# Side-chain replacements in a nanobody against a Clonostachys NUDE domain-containing protein

The target, a NUDE domain-containing protein from Clonostachys, had this sequence: MSSENFDAKWTELSKAMAKLKDQTKECREALDKTESMSDEALEAKITALKSSNEEIKNQMKLLDAEEKNIEEKYRSMVQFKFVQESISDHRDSERMEFGAKITDLGAEMEINNLLIKSLEDSRREKSGGSEAK

The starting binder was a nanobody (VHH) of 114 residues: QVQLVESGGGLVQAEGSLRLSCLVSGDVDFAYYSGWYRQAPGKQREFVARISGSGITAYADSVRGRFTISKDNSKKTLYLQMGSLQPEDTAVYYCRLFDSGFYWGQGTQVTVSS

Backbone model:
Amino acid sequence: MSSENFDAKWTELSKAMAKLKDQTKECREALDKTESMSDEALEAKITALKSSNEEIKNQMKLLDAEEKNIEEKYRSMVQFKFVQESISDHRDSERMEFGAKITDLGAEMEINNLLIKSLEDSRREKSGGSEAK
Amino acid sequence: QVQLVESGGGLVQAEGSLRLSCLVSGDVDFAYYSGWYRQAPGKQREFVARISGSGITAYADSVRGRFTISKDNSKKTLYLQMGSLQPEDTAVYYCRLFDSGFYWGQGTQVTVSS
């Protein structure tokens, strides 16, 4: 299966997962509960989601460092022609694997951002909040 | 507010070249993964290329050897140099940032005539 096929499938799956989280019973129940939550409880949930996003960014930094180390290893091995084809196939598999991980982390951050916006909108509506800039 | 401004698309003859740019503005961290995707009429959006914050690149098989992704962190600009263009490369090209969630550009049309 080509990397184009894998990336396309991962993109489709990520969209379905985001839609599922927005439309599942768990998401609906969380939104219902926010109507009764205090401002402090809403802010705590928003803060937790933002903290999760920072952890995701840190995971992306770790993936970058790991990908860099792997690419440097493959670069040092390319001078050995007798393993070049095997190295090339394995390197392509590694790149696809990283692509999938990056896509999953990005999808998680997108879901968190949608939830943050929903909670911020709910808090503003309850307090009769000022016009957003 | 984050804005992605894509440019460099247009009509070009087969075997021609184009350079796409994606200028990022606003309060966004440009230090992580970025990439290009494309969508041809009637097809799903597909991966073209990505580049990490440290400069590690990856390409779809269909463009490897013909396209080059790069970025200039000081200018917050992502580039895609496209060479040896073929009609199959006709699509709307989108830049993407992973740094603060899923930011997509508005897209730029690339049309390759035979």

Residues are numbered sequentially along each chain, without an antibody numbering scheme. All structures and outcomes described here were computed, and none was measured.

The site lay on target helices, where nonpolar Met60 and Ile102 sat among charged residues such as Lys57, Asp64 and Glu67. From the binder's first loop, CDR1, Tyr32 rested against target Lys57 and Lys61, while Tyr33 reached Asp64, Glu67 and Ile102. In CDR2, Arg50 formed a salt bridge with target Glu67, and Ser52, Gly53 and Ser54 hydrogen-bonded to target Asp64. CDR3 placed Phe98 against target Met60 and Ile102, and Phe102 against target Gly106 and Glu110.

Each variant carried replacements in the binder and was compared with its parent, the best design up to that point.

## Val28→Thr + Ile56→Val

The predicted effect of Val28→Thr + Ile56→Val was positive, and this variant became the parent. Position 28 in CDR1 had no stable contact with the target before or after. In CDR2, Val56 lay against target Glu67 and Lys68 as isoleucine had, so a side chain one carbon smaller could do the same packing. These unchanged contacts did not explain the gain.

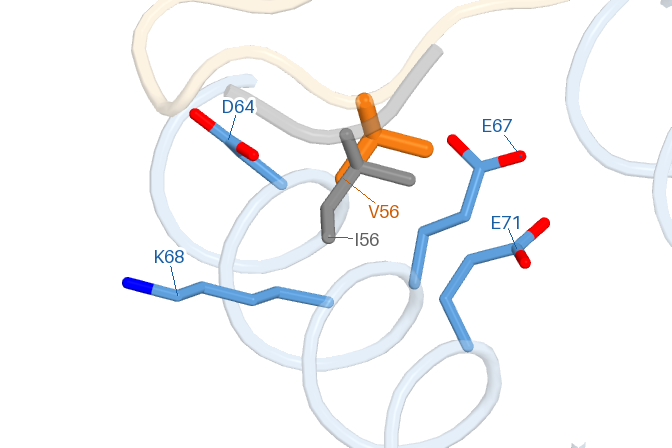
Ile56→Val beside target Glu67 and Lys68, with the old side chain gray, the new one orange and target residues blue. Here and below, any dashes link polar atoms that lie close in one sampled model; the text follows the consensus of the predictions, so the two can differ.

## Arg50→Asn + Tyr103→Glu

Arg50→Asn + Tyr103→Glu was expected to hurt badly, so the parent stayed. Binder Arg50 had paired with target Glu67, hydrogen-bonded to the Arg95 backbone and leaned on Ile102, whereas Tyr103 in CDR3 had no steady partner. The variant could not be placed reliably. Short, neutral asparagine probably could not do arginine's work, although the added glutamate may also have mattered.

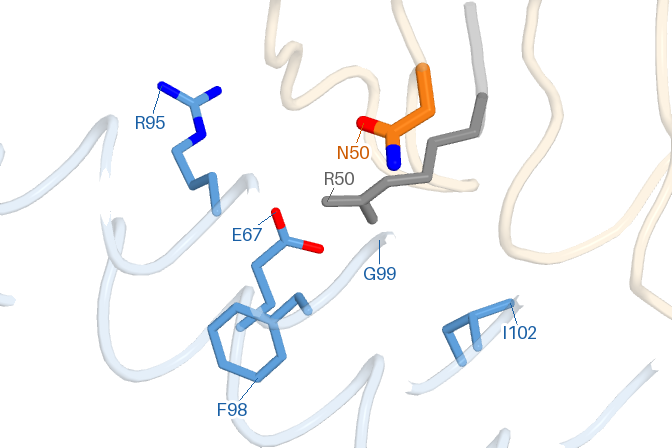
Arg50→Asn with target Glu67, Arg95 and Ile102.

## Ser100→Asn + Phe102→Val

Ser100→Asn + Phe102→Val, both in CDR3, was expected to help and was carried forward. Ser100 had only grazed target Met109 and Asn113; the longer asparagine hydrogen-bonded to Lys57 and made a backbone hydrogen bond with Asn113. In the parent, Phe102 had met only target Glu110, but valine also reached Gly106, as binder Phe98 now did. Glycine leaves a helix surface exposed, and a smaller residue may have let the loop settle onto it. Neither replacement was tested alone.

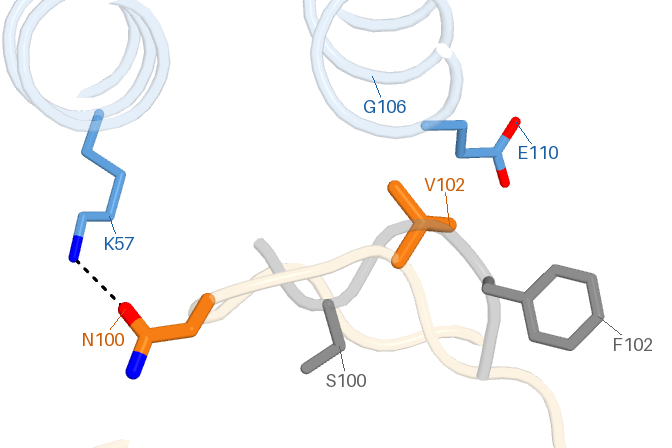
Ser100→Asn + Phe102→Val near target Lys57, Gly106 and Glu110, with the old binder laid onto the new pose.

## Tyr33→Phe + Phe98→His

For Tyr33→Phe + Phe98→His, the predicted effect was strongly negative. Both original residues had packed against target Met60 and Ile102, and Tyr33 had also hydrogen-bonded to the target's Asp64 backbone. No dependable pose emerged. Removing the tyrosine hydroxyl and putting polar histidine on a nonpolar patch were both plausible costs.

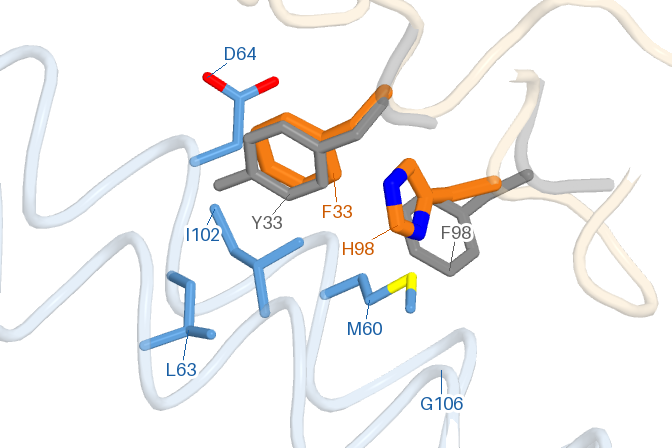
Tyr33→Phe + Phe98→His laid onto the parent's pose, near target Met60, Asp64 and Ile102.

## Ala31→Leu + Val102→Phe

Ala31→Leu + Val102→Phe was expected to hurt greatly. Ala31 in CDR1 had brushed target Lys61, and leucine found no lasting contact. Restored Phe102 kept target Glu110, but both it and binder Phe98 lost Gly106. Binder Tyr32 also left target Met60, despite new hydrogen bonds from CDR1 to Lys61 and Glu67. This fitted a preference for a small residue at 102, though Leu31 could have contributed.

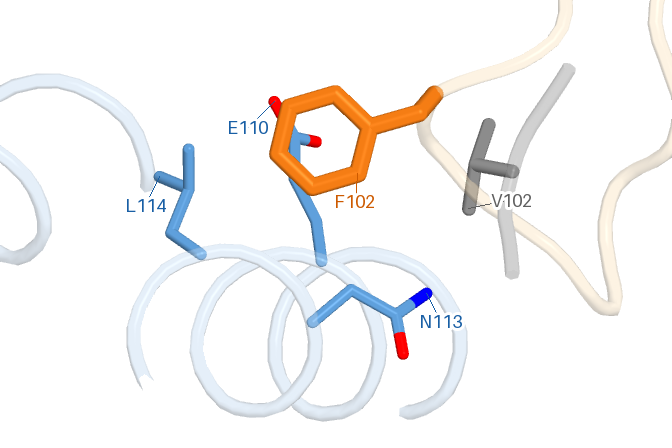
Val102→Phe beside target Glu110, Asn113 and Leu114.

## Phe98→Gly + Gly101→Asn

A large negative effect was predicted for Phe98→Gly + Gly101→Asn, in CDR3. The Phe98 ring had covered target Met60, Ile102 and Gly106, while Gly101 had skimmed Met109 and Asn113. The variant had no convincing placement. Deleting the ring probably uncovered the nonpolar patch, and replacing flexible Gly101 may have strained the loop.

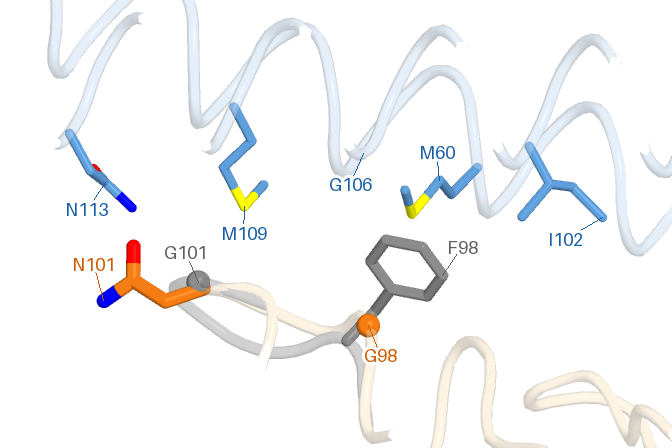
Phe98→Gly + Gly101→Asn laid onto the parent's pose, with target Met60, Ile102, Gly106 and Met109.

## Tyr32→Val + Asn100→Asp

Tyr32→Val + Asn100→Asp had a positive predicted effect and became the parent. Valine preserved tyrosine's packing against target Lys57, Met60 and Lys61, so the ring appeared dispensable. Asp100 exchanged asparagine's bonds to target Lys57 and Asn113 for a backbone hydrogen bond with Asn53.

Meanwhile, binder Asp29 and Asp99, both unchanged, gained salt bridges to target Lys57. The replacements may have freed that lysine to meet these acids, an example of how a benefit can arise away from the replaced positions.

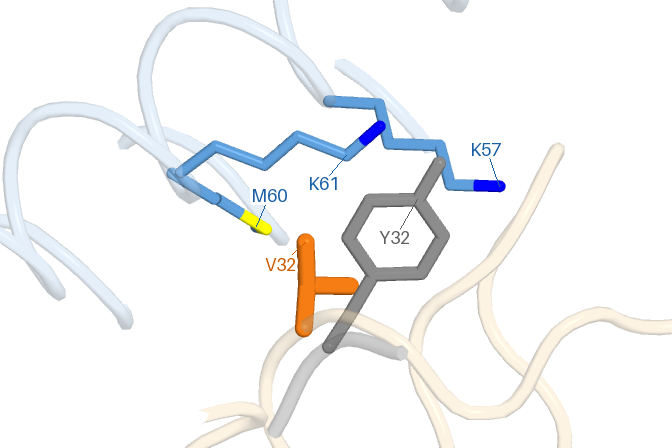
Tyr32→Val with target Lys57, Met60 and Lys61.

## Ser52→Arg + Val56→Trp

Ser52→Arg + Val56→Trp was expected to hurt severely. Ser52 had sat against target Asp64 and hydrogen-bonded to it, with Val56 resting on Glu67 and Lys68. Arginine might seem a natural partner for aspartate, but no reliable complex was predicted. One or both larger side chains probably crowded this close-fitting part of CDR2.

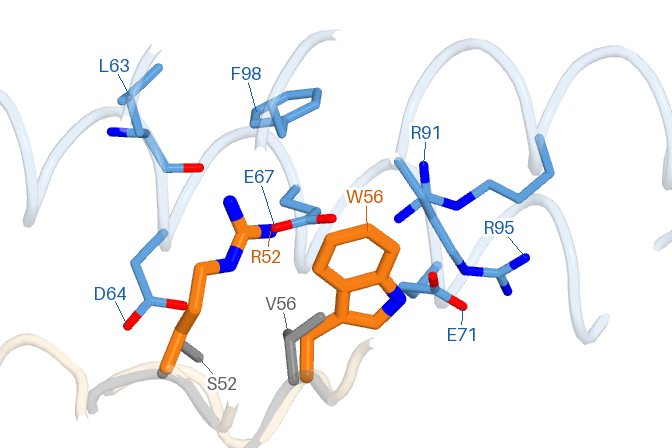
Ser52→Arg + Val56→Trp laid onto the parent's pose, near target Asp64, Glu67 and Arg95.

## Thr57→Trp + Asp99→Gln

The predicted effect of Thr57→Trp + Asp99→Gln was strongly negative. In CDR2, tryptophan packed against target Arg95, which threonine had hardly reached, and binder Phe47 and Ala58 gained packing nearby. Neutral Gln99, however, lost the salt bridge to target Lys57. Binder Asp29 lost its bridge too, and Val32 left target Lys57 and Met60. The added packing apparently could not repay those losses.

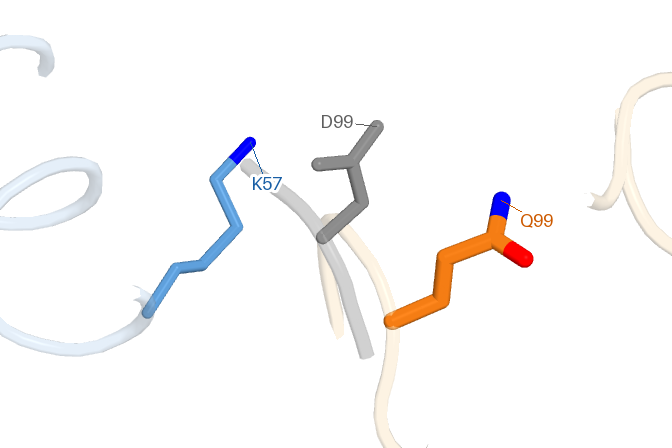
Asp99→Gln beside target Lys57.

## Tyr33→Phe + Asp99→Glu

Tyr33→Phe + Asp99→Glu was expected to hurt a great deal. Phenylalanine kept the packing on target Met60, Asp64 and Ile102 but lacked the hydroxyl for bonding to the Asp64 backbone. Glu99 retained its charge yet scarcely met target Lys57, which also lost binder Asp29 and Val32. A new salt bridge from binder Arg96 to target Glu110 did not compensate. Even conservative replacements can evidently upset polar geometry.

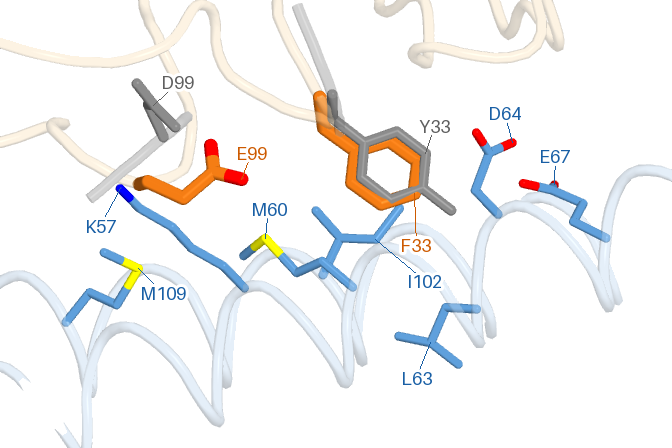
Tyr33→Phe + Asp99→Glu with target Lys57, Met60, Asp64 and Ile102.

## Phe98→Trp + Gly101→Ala

With Phe98→Trp + Gly101→Ala, the predicted effect was negative. Tryptophan held on to target Met60 but traded Gly106 for Ile102, and alanine, like glycine, made only glancing contacts. The extra bulk may have fitted less well, but these modest changes offered no clear explanation.

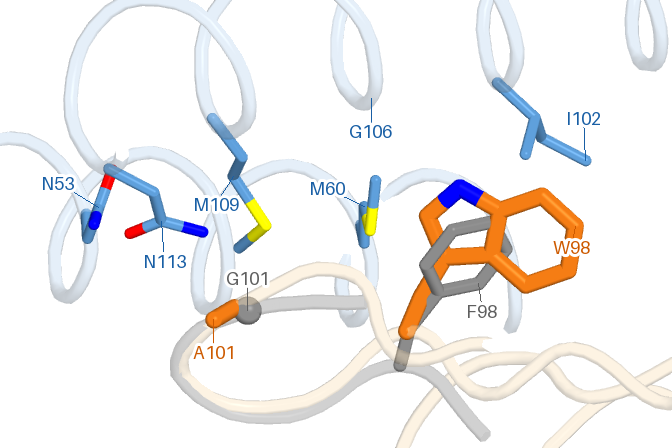
Phe98→Trp + Gly101→Ala near target Met60, Ile102, Gly106 and Met109.

## Val32→Leu + Ser52→His

Val32→Leu + Ser52→His was expected to hurt badly. Val32 had lain against target Lys57, Met60 and Lys61, and Ser52 had bonded to Asp64; the variant gave no trustworthy pose. Since position 32 had earlier accommodated tyrosine, a histidine ring in serine's small space seemed the likelier problem.

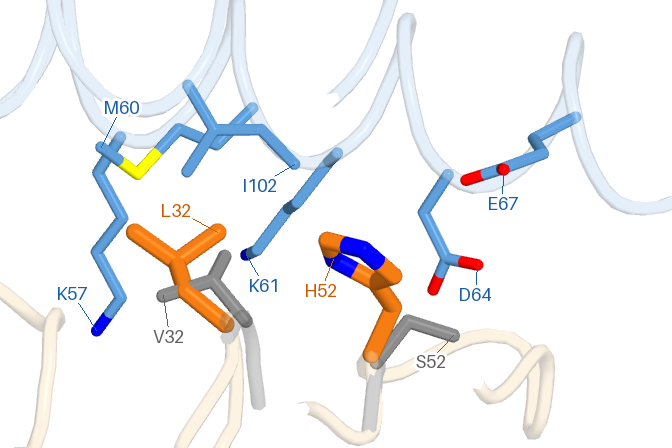
Val32→Leu + Ser52→His laid onto the parent's pose, beside target Lys57, Met60, Lys61 and Asp64.

## Asp29→Ser + Ser54→Val

Asp29→Ser + Ser54→Val had a strongly negative predicted effect. Serine removed the CDR1 charge that had paired with target Lys57, and valine removed a CDR2 hydroxyl that had bonded to target Asp64. Either loss could have mattered, and the variant's position on the target was too uncertain to show new contacts.

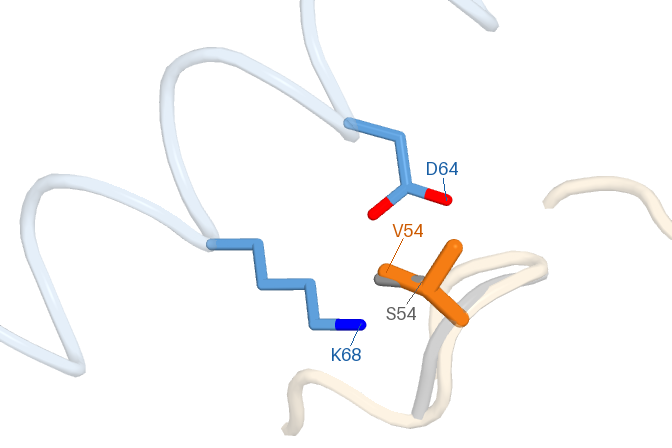
Ser54→Val laid onto the parent's pose, with target Asp64 and Lys68.

## Val32→Phe + Ser52→Lys

Val32→Phe + Ser52→Lys was expected to hurt greatly. It put a ring where valine had met target Lys57, Met60 and Lys61, and a long chain where serine had met Asp64. No credible pose resulted. Lysine, histidine and arginine at binder position 52 had now all accompanied this result, suggesting a size limit, although each came with another replacement.

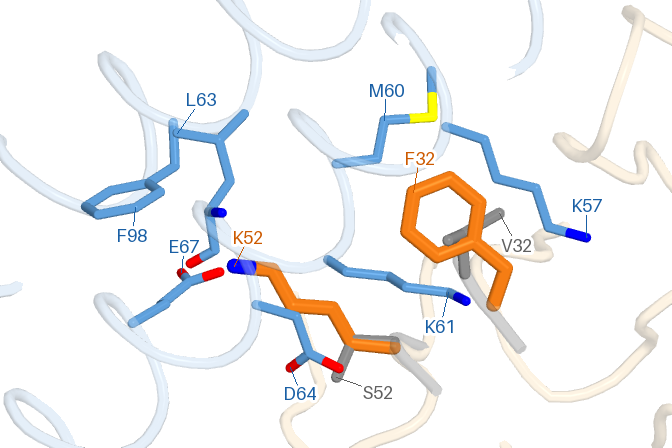
Val32→Phe + Ser52→Lys laid onto the parent's pose, near target Lys57, Met60, Lys61 and Asp64.

## Tyr33→Trp + Ser54→Tyr

For Tyr33→Trp + Ser54→Tyr, the predicted effect was large and negative. Trp33 still bonded to target Asp64 and touched Ile102, but left Met60 for the target's Phe98 and Gly99. Tyr54 exchanged serine's hydrogen bonds for packing on target Asp64, Ala65 and Lys68. The binder shifted, perhaps to accommodate the larger rings, and its Asp29 and Val32 lost target Lys57.

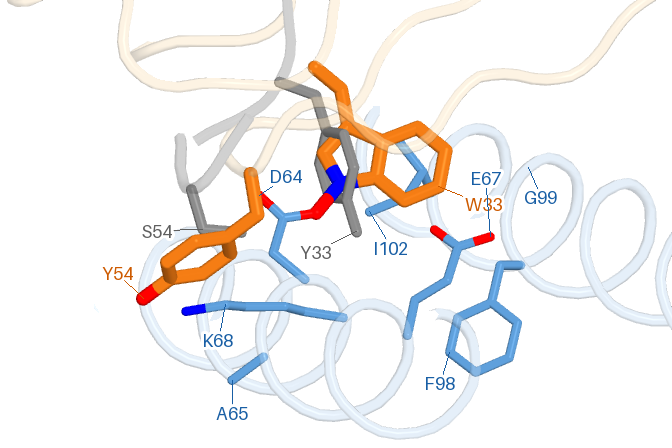
Tyr33→Trp + Ser54→Tyr with target Asp64, Lys68, Phe98 and Ile102.

## Tyr33→Leu + Phe98→Leu

Tyr33→Leu + Phe98→Leu was expected to hurt severely. Leu98 still covered target Met60 and Gly106 and added Ile102, but Leu33 kept only Ile102, losing Met60 and Asp64. The binder moved, gaining contacts with target Met96 and Gly99 while losing its bond to Asn53. Nonpolar character alone seemed insufficient at position 33.

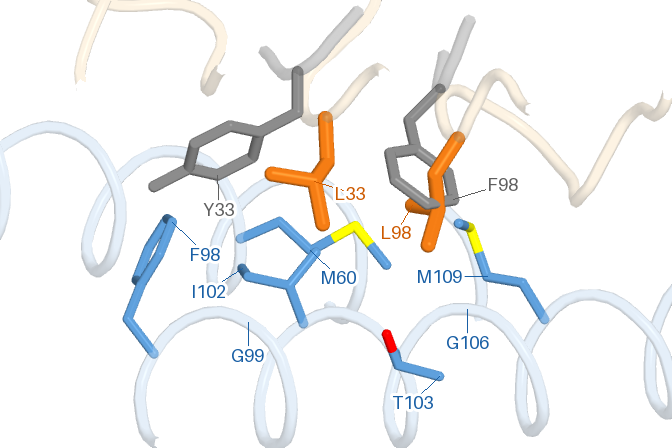
Tyr33→Leu + Phe98→Leu beside target Met60, Ile102 and Gly106.

## Ser54→Gln + Thr57→Gln

Ser54→Gln + Thr57→Gln was predicted to be about neutral, and the parent was retained. Gln54 lost serine's side-chain bond to target Asp64 but had backbone hydrogen bonds and packing with both Asp64 and Lys68, which may have balanced the loss. Gln57, like threonine, only brushed target Arg95.

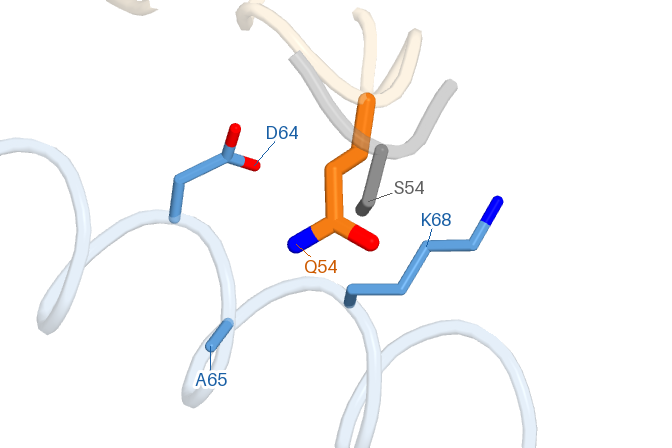
Ser54→Gln near target Asp64, Ala65 and Lys68.

## Tyr33→Leu + Ser54→Lys

The predicted effect of Tyr33→Leu + Ser54→Lys was strongly negative. Both replacements removed hydroxyls that had bonded to target Asp64, and the complex could not be modelled with confidence. Leucine probably filled tyrosine's place by target Met60 and Ile102 poorly, while the new lysine may have been repelled by target Lys68.

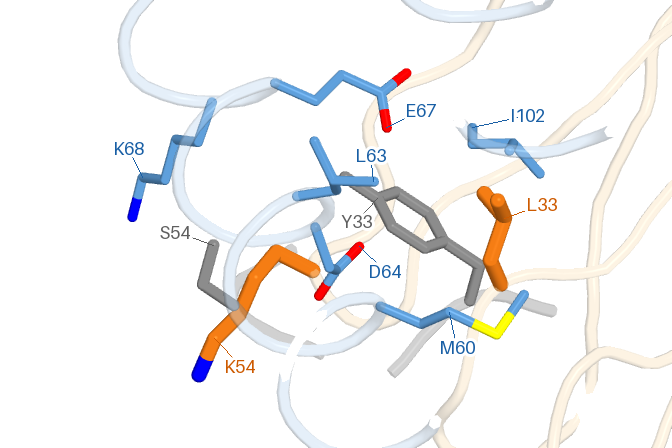
Tyr33→Leu + Ser54→Lys laid onto the parent's pose, with target Met60, Asp64, Lys68 and Ile102.

## The final design

The best design overall carried Val28→Thr + Tyr32→Val + Ile56→Val + Ser100→Asp + Phe102→Val, with position 100 changed by way of asparagine. It was predicted to be far better than the start, and its interface was modelled with confidence.

Its sequence was: QVQLVESGGGLVQAEGSLRLSCLVSGDTDFAVYSGWYRQAPGKQREFVARISGSGVTAYADSVRGRFTISKDNSKKTLYLQMGSLQPEDTAVYYCRLFDDGVYWGQGTQVTVSS

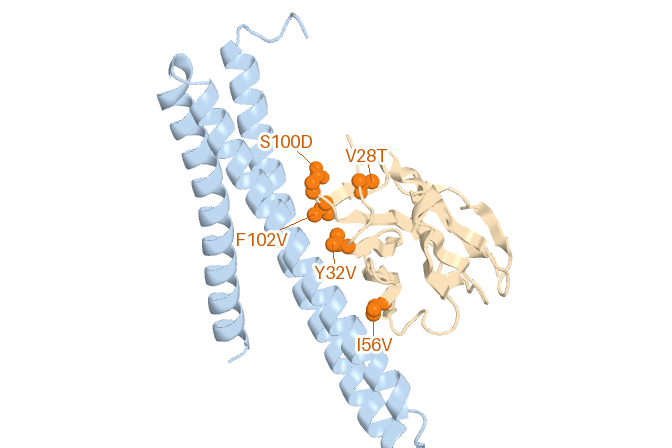
The final complex, with the target pale blue, the binder pale orange and side chains that differ from the start as orange spheres.

## What this target wants from a binder

Because replacements came in pairs, preferences at single positions remain inferences. On the nonpolar patch around target Met60, Ile102 and Gly106, the predictions favored binder Tyr33 and Phe98, with the tyrosine hydroxyl reaching the target's Asp64 backbone. Every variant that altered either ring fared worse.

Around target Asp64 and Glu67, they favored long, positive Arg50 beside a compact, hydrogen-bonding turn of Ser52, Gly53 and Ser54, with glutamine apparently tolerated at 54. Target Lys57 was best served by the short acids Asp29 and Asp99. Modest nonpolar side chains sufficed at binder positions 32, 56 and 102, all valine in the end, and Asp100 added a backbone hydrogen bond with target Asn53.

The predictions argued against bulk at binder position 52, removing the charge at 29, 50 or 99, lengthening Asp99, and gaining packing elsewhere at the expense of the contacts around target Lys57.